Biochemist: The target is a WYL domain-containing protein from Clostridium.

Target sequence: MDGTDWITKELVPVIIKIDKSLKDRIIERFGEENIIAQDEDNYIAKYPIVDSEEGYNVFLRFGSKCEVIEPTSVRENFKKYLMEIMDIYK

Starting minibinder: SIEEKEALIHKRMDQVDQVADYAARVRARVARTGSEKAKAELRALIALIKKAMIVLKYDIDVHFGEGEAFRKMRRKFRRKAAVWKVRLRFLESQ

Here is the predicted structure of the unmutated complex.
Amino acid sequence: MDGTDWITKELVPVIIKIDKSLKDRIIERFGEENIIAQDEDNYIAKYPIVDSEEGYNVFLRFGSKCEVIEPTSVRENFKKYLMEIMDIYK
Amino acid sequence: SIEEKEALIHKRMDQVDQVADYAARVRARVARTGSEKAKAELRALIALIKKAMIVLKYDIDVHFGEGEAFRKMRRKFRRKAAVWKVRLRFLESQ
Repeated sequence: MDGTDWITKELVPVIIKIDKSLKDRIIERFGEENIIAQDEDNYIAKYPIVDSEEGYNVFLRFGSKCEVIEPTSVRENFKKYLMEIMDIYK
Repeated sequence: SIEEKEALIHKRMDQVDQVADYAARVRARVARTGSEKAKAELRALIALIKKAMIVLKYDIDVHFGEGEAFRKMRRKFRRKAAVWKVRLRFLESQ
């Protein structure tokens, strides 16, 4: 069936750590059901993304208050993307 | 444009509806014949609908920023997802 290639998009579930100051924005964006744990300062959430710039940009709108924790492969790829951006400003 | 993104998402929602409609016909064939090929096809279609719901939610997050356009699309997705979850329960109720 042509035009349904979008369904085959490979999403990787990632674990993110989110500053609690973002609670309302996180619930609005991701839904409360995606919050799986918390500590004093942070929520822990699980959310699927494409392991590429498209996916990383979903989290970048939250700046330094959102961190990809797992899987290590996505965390490192995201870090590499951020370093490439920083290099433009050198 | 925002209009183009909304049209894309609506088209994709319609495509999920079409897959669910087809899956219901395959389910009816399983009930009539007991065909193992039809059972395998039904399982694949159920998995496809579930995958589509996940990808579609992600696509909405990618294409829409914060604001009323995002909230509007999220509400529409929630209504459609509720219907698709009910349809999935029926498809799985062999």

Structural biologist: Every structure and outcome here is a computed prediction, not an experimental result.

Biochemist: How does changing the binder's Arg12 to Phe and Phe70 to Leu compare with the starting template?

Structural biologist: Its predicted affinity falls short. In helix 1, Phe12 still meets target Trp6, but neighbouring Val16 loses that contact. In helix 3, Phe70 lies against target Glu28 and Arg29, whereas the smaller leucine only grazes Arg29. Either mutation could be responsible.

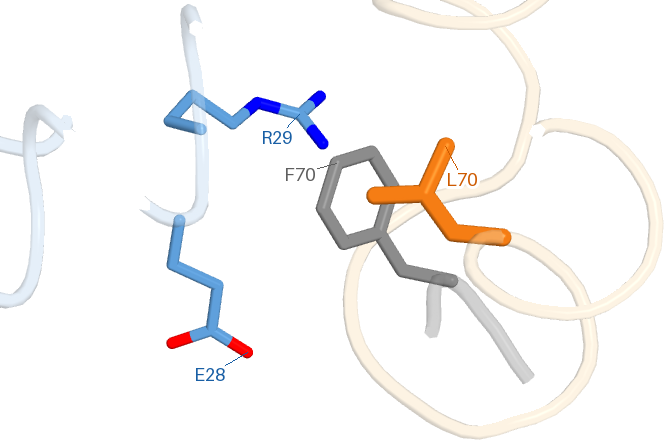
Phe70 to Leu beside target Glu28 and Arg29, with the old side chain gray, the new orange and target residues blue. Only one of the repeated predictions is pictured each time, with dashes for its possible hydrogen bonds; the text counts only contacts that most of the models share.

Biochemist: Is Phe70 to Trp with Arg74 to Met likely to harm binding?

Structural biologist: No, it is predicted to help, and this mutant becomes the template. Trp70 keeps the packing on target Glu28 and Arg29, while Met74 gives up a hydrogen bond to Glu28's backbone. The broader ring may cover those side chains better, though neither mutation is tried alone.

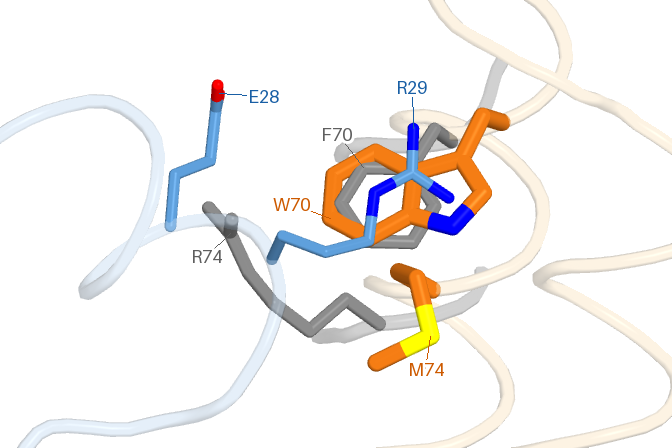
Phe70 to Trp and Arg74 to Met, with target Glu28 and Arg29.

Biochemist: Following Tyr22 to Trp and Lys51 to Asp, how does the binder fare?

Structural biologist: It is predicted to bind worse. Either ring at 22 touches target Met1. In helix 2, Lys51 rests on target Ile7 and hydrogen-bonds to the backbone of target Lys9. Aspartate, short and unable to donate that bond, hardly reaches Ile7, which may explain the loss.

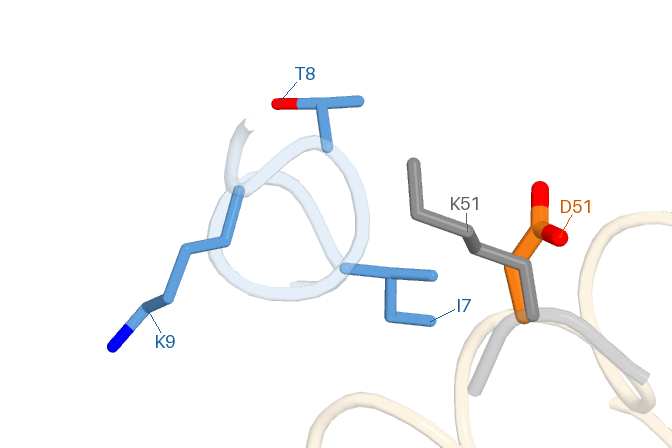
Lys51 to Asp, with target Ile7, Thr8 and Lys9.

Biochemist: Is binding worse or better with Val55 to Phe?

Structural biologist: Far worse, by prediction. Val55, in helix 2, nestles among target Trp6, Ile7, Lys9 and Leu11. Phenylalanine loses Ile7 and seems too bulky for its neighbours: binder Asp59 loses its salt bridge to Lys9, and binder Tyr58 its packing on Lys9 and target Glu54.

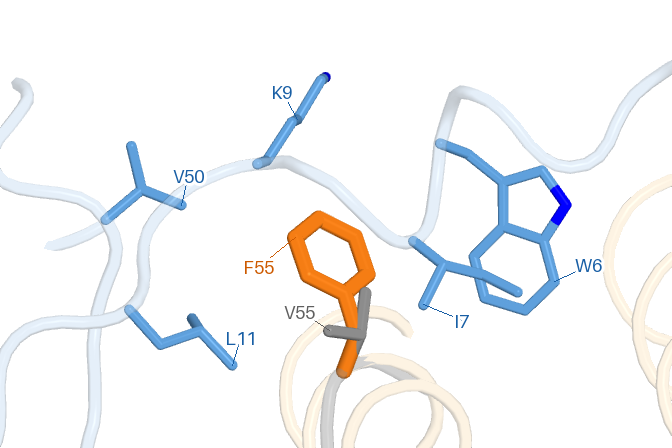
Val55 to Phe, with target Trp6, Ile7, Lys9, Leu11 and Val50.

Biochemist: Does a mutant with Lys57 to Asp and Asp61 to Asn lose or gain affinity?

Structural biologist: It gains predicted affinity and becomes the template. Near the end of helix 2, residue 57 trades a hydrogen bond to target Arg29's backbone for bonds to target Tyr47, which binder Tyr58's backbone now also engages. Asn61 replaces a salt bridge to Arg29 with a hydrogen bond, keeps its bond to Tyr47, and adds one from its backbone to target Arg61. This network plausibly outweighs the lost charge pair.

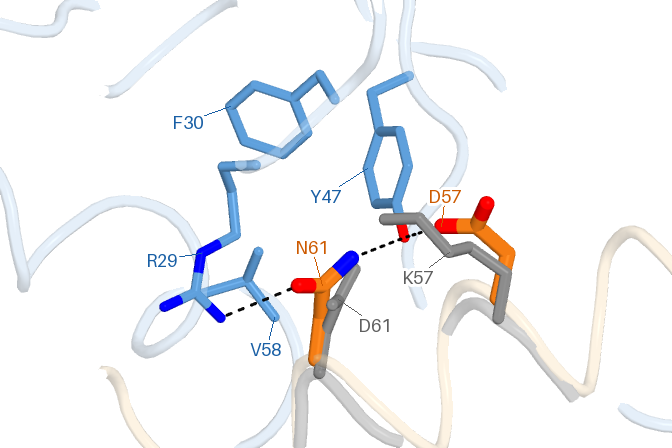
Lys57 to Asp and Asp61 to Asn, with target Arg29, Phe30, Tyr47 and Val58.

Biochemist: If the template acquires Leu48 to Ile and Arg71 to Tyr, which way would binding move?

Structural biologist: Probably nowhere in the prediction, so the template stays. Isoleucine in helix 2 touches target Ile7 as leucine does. In helix 3, Tyr71 exchanges a salt bridge to target Glu28 for a hydrogen bond and packing, apparently an even trade.

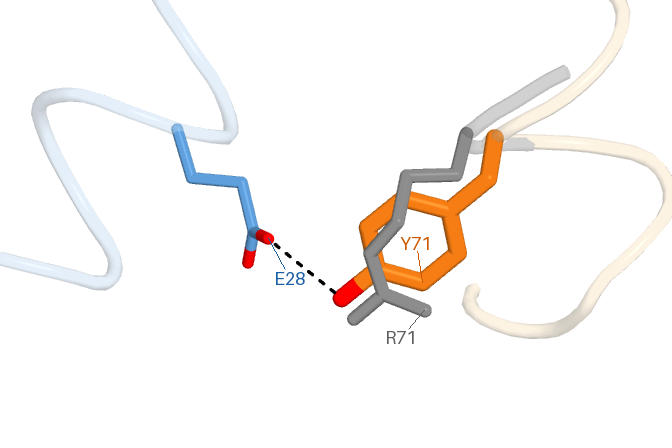
Arg71 to Tyr, with target Glu28.

Biochemist: How does Gln18 to Ala compare with the template?

Structural biologist: Predicted affinity matches closely, and we keep Gln18. Both side chains merely brush target Met1 from helix 1, so there seems little to lose.

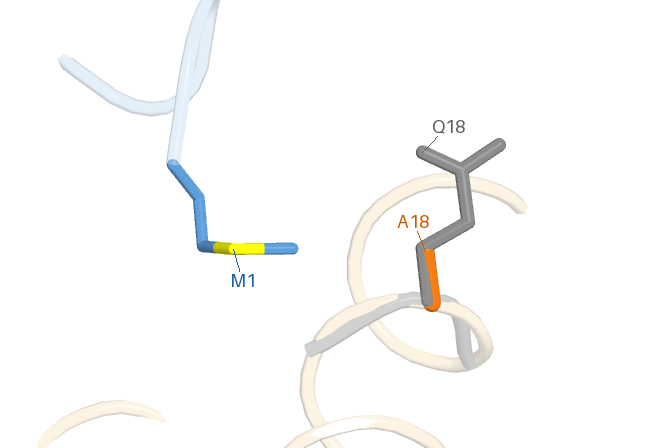
Gln18 to Ala, with target Met1.

Biochemist: Is Tyr58 to Leu likely to be harmful?

Structural biologist: Yes, the prediction is for weaker binding. From helix 2, Tyr58 contacts target Lys9, Leu11, Ile49, Val50, Glu54 and Gly55, hydrogen-bonding to Glu54 and Gly55's backbone. Leucine retains only Ile49 and the backbone bond to target Tyr47. Hydrophobicity alone apparently cannot replace the ring and hydroxyl.

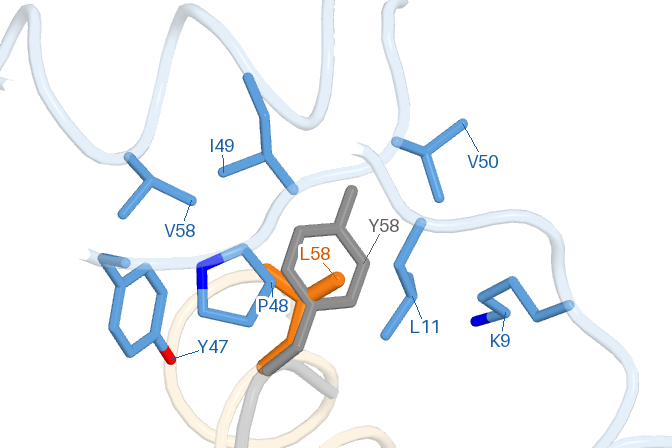
Tyr58 to Leu, with target Lys9, Leu11, Tyr47, Pro48, Ile49, Val50 and Val58.

Biochemist: How does the binder do after Leu48 to Glu and Tyr58 to Met?

Structural biologist: It is expected to bind far worse. Glu48 still touches target Ile7, but Met58 abandons tyrosine's site and contacts only target Tyr47. Binder Asp59 also ends up near target Glu54, a like charge. Losing tyrosine probably matters, though Glu48 may add to the damage.

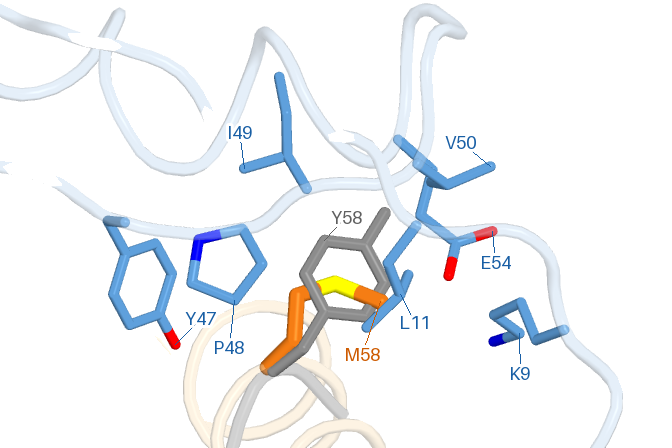
Tyr58 to Met, with target Lys9, Leu11, Tyr47, Pro48, Ile49, Val50 and Glu54.

Biochemist: Is binding worse or better with Gln18 to Met and Tyr58 to Gln?

Structural biologist: Worse, as modelled. Residue 18 still scarcely meets target Met1. Gln58 keeps target Leu11 and the backbone bond to target Tyr47, but none of tyrosine's side-chain hydrogen bonds. Polarity without the ring's reach seems insufficient too.

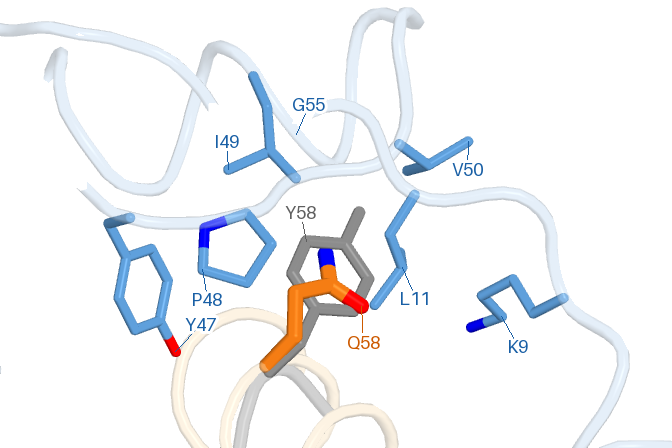
Tyr58 to Gln, with target Lys9, Leu11, Tyr47, Pro48, Ile49, Val50 and Gly55.

Biochemist: Do Val19 to Met and Glu66 to Trp lose or gain affinity?

Structural biologist: Neither, in the prediction, so the template stands. Met19 extends from target Met1 to Ile7. In the binder's loop, Trp66 forfeits a salt bridge to target Arg25 but lies against it and target Arg29, Arg61 and Phe62. Nearby backbone hydrogen bonds disappear, perhaps cancelling the extra packing.

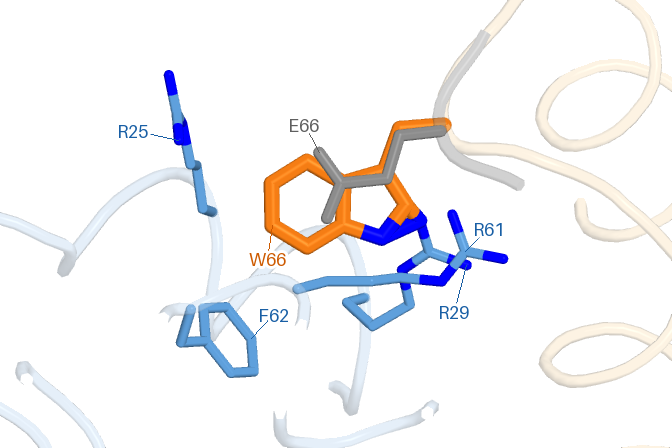
Glu66 to Trp, with target Arg25, Arg29, Arg61 and Phe62.

Biochemist: Which way would binding move with Lys51 to Glu and Arg78 to Ile?

Structural biologist: Sharply downward, by prediction. Like aspartate, Glu51 loses the bond to target Lys9's backbone and most contact with target Ile7. Arg78, in helix 3, hydrogen-bonds to the backbone of target Glu28 and Arg29, which isoleucine cannot do. Both mutations remove donors, and their shares cannot be separated.

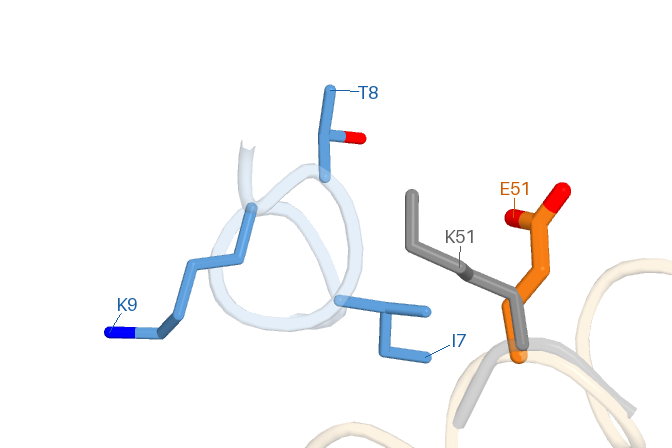
Lys51 to Glu, with target Ile7, Thr8 and Lys9.

Biochemist: How does Asn61 to Asp compare with the template?

Structural biologist: It falls short in predicted affinity. Aspartate forms salt bridges with target Arg29 and Arg61, yet binder residues 57 and 58 lose their backbone bonds to target Tyr47, as does residue 61 its side-chain bond. With Asp57 present, the neutral amide is favored, perhaps because neighbouring acids repel and disturb the network.

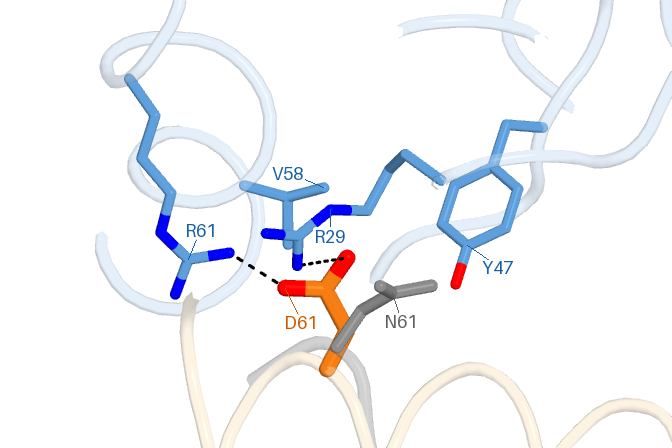
Asn61 to Asp, with target Arg29, Tyr47, Val58 and Arg61.

Biochemist: Are Ala52 to Phe and Asp59 to Asn likely to do harm?

Structural biologist: Yes, the predicted loss is large. Ala52, in helix 2, fits against target Trp6 and Ile7. Phenylalanine keeps only Ile7, and binder Gln15 and Val16 lose Trp6, suggesting crowding. Asn59 also gives up the salt bridge to target Lys9, so both may contribute.

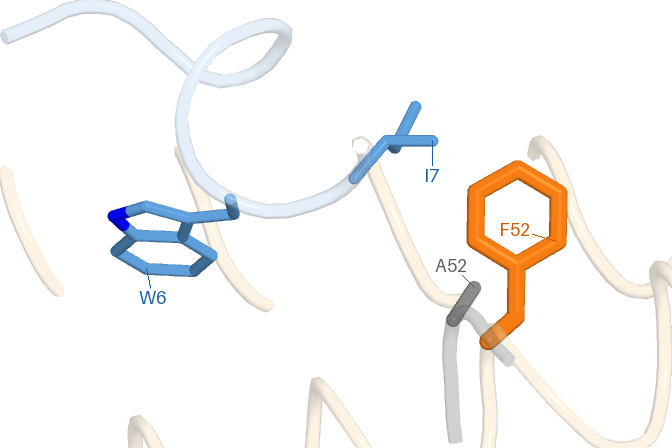
Ala52 to Phe, with target Trp6 and Ile7.

Biochemist: Following Arg12 to His, how does the binder compare?

Structural biologist: It is predicted to bind comparably, and we keep Arg12. Histidine also rests on target Trp6, so this contact seems not to require arginine.

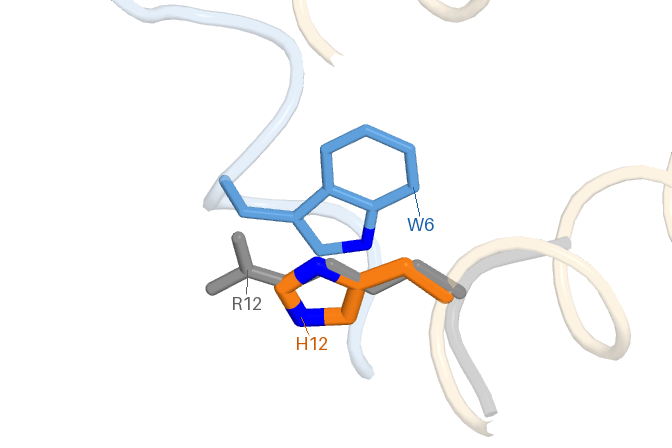
Arg12 to His, with target Trp6.

Biochemist: Is binding worse or better with Ala52 to Gly and Arg78 to Met?

Structural biologist: Worse, as computed. Without alanine's methyl, residue 52 hardly touches target Trp6 and Ile7, and glycine may loosen the helix. Met78 loses arginine's bonds to the backbone of target Glu28 and Arg29. Either could account for it.

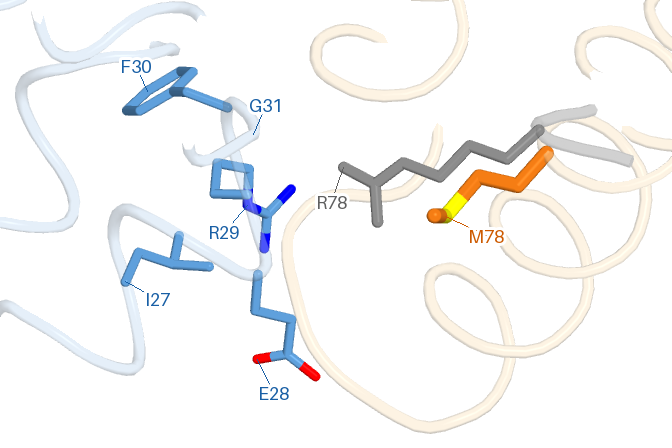
Arg78 to Met, with target Ile27, Glu28, Arg29, Phe30 and Gly31.

Biochemist: Does Leu48 to Lys lose or gain affinity?

Structural biologist: It gains predicted affinity and becomes the template. Leucine contacts just target Ile7. Lysine keeps that, packs on target Thr4 and hydrogen-bonds to it. A long carbon chain ending in a donor seems to suit this partly polar spot.

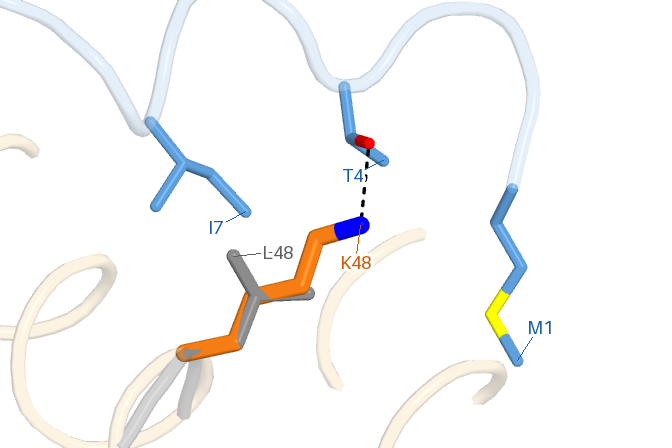
Leu48 to Lys, with target Met1, Thr4 and Ile7.

Biochemist: If the template acquires Gly65 to Pro and Arg71 to Lys, where would binding go?

Structural biologist: Most likely nowhere, by prediction, so neither is kept. In the loop, Pro65 retains the backbone bond to target Arg29 and adds one to target Arg61, while Lys71 loses the salt bridge to target Glu28. The changes may offset each other, or both may matter little.

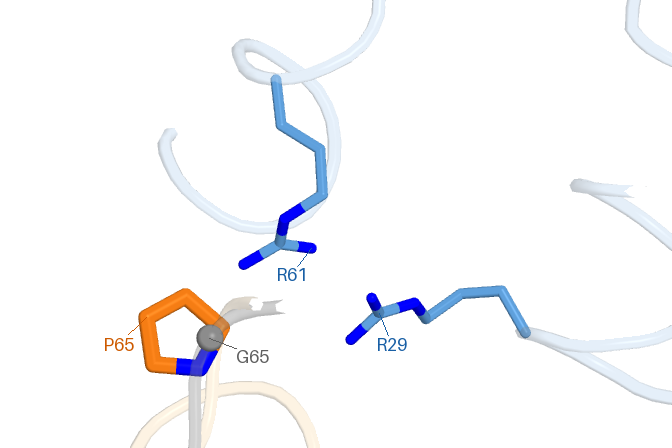
Gly65 to Pro, with target Arg29 and Arg61.

Biochemist: Which design is best overall?

Structural biologist: The one carrying Leu48 to Lys, Lys57 to Asp, Asp61 to Asn, Phe70 to Trp and Arg74 to Met. It is predicted to bind far better than the start, with a confidently modelled interface.

Final sequence: SIEEKEALIHKRMDQVDQVADYAARVRARVARTGSEKAKAELRALIAKIKKAMIVLDYDINVHFGEGEAWRKMMRKFRRKAAVWKVRLRFLESQ

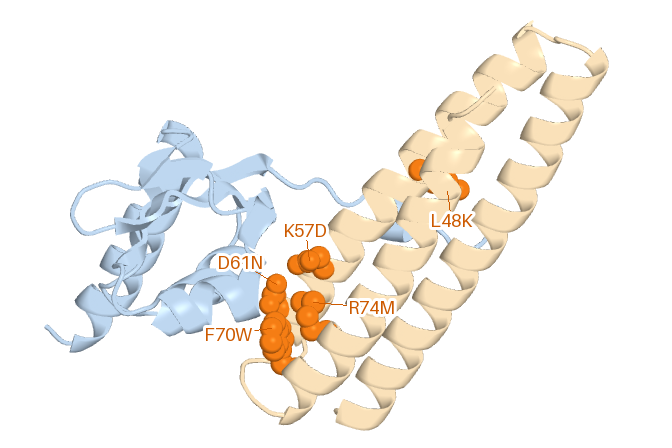
The final complex, target pale blue and binder pale orange, with side chains that differ from the start as orange spheres.

Biochemist: What does this target want from a binder?

Structural biologist: The predictions favor an interface centred on helix 2: small hydrophobic side chains at 52 and 55 against target Trp6 and Ile7, and tyrosine at 58 reaching target Glu54 and Gly55. Around these, they favor lysines at 48 and 51 for target Thr4 and the backbone near Ile7, Asp59 opposite target Lys9, and Asp57 with Asn61 at target Tyr47. In helix 3, they favor Trp70 and Arg78 against target Glu28 and Arg29, although support for these, and for 51, 52, 57 and 59, comes from paired mutations.

Binder positions 12, 18, 19, 65, 66 and 71 look more tolerant. The predictions argue against bulky rings at 52 or 55, replacing Tyr58, acids at 51, removing the donor at 78, and pairing Asp57 with Asp61, even when that adds salt bridges.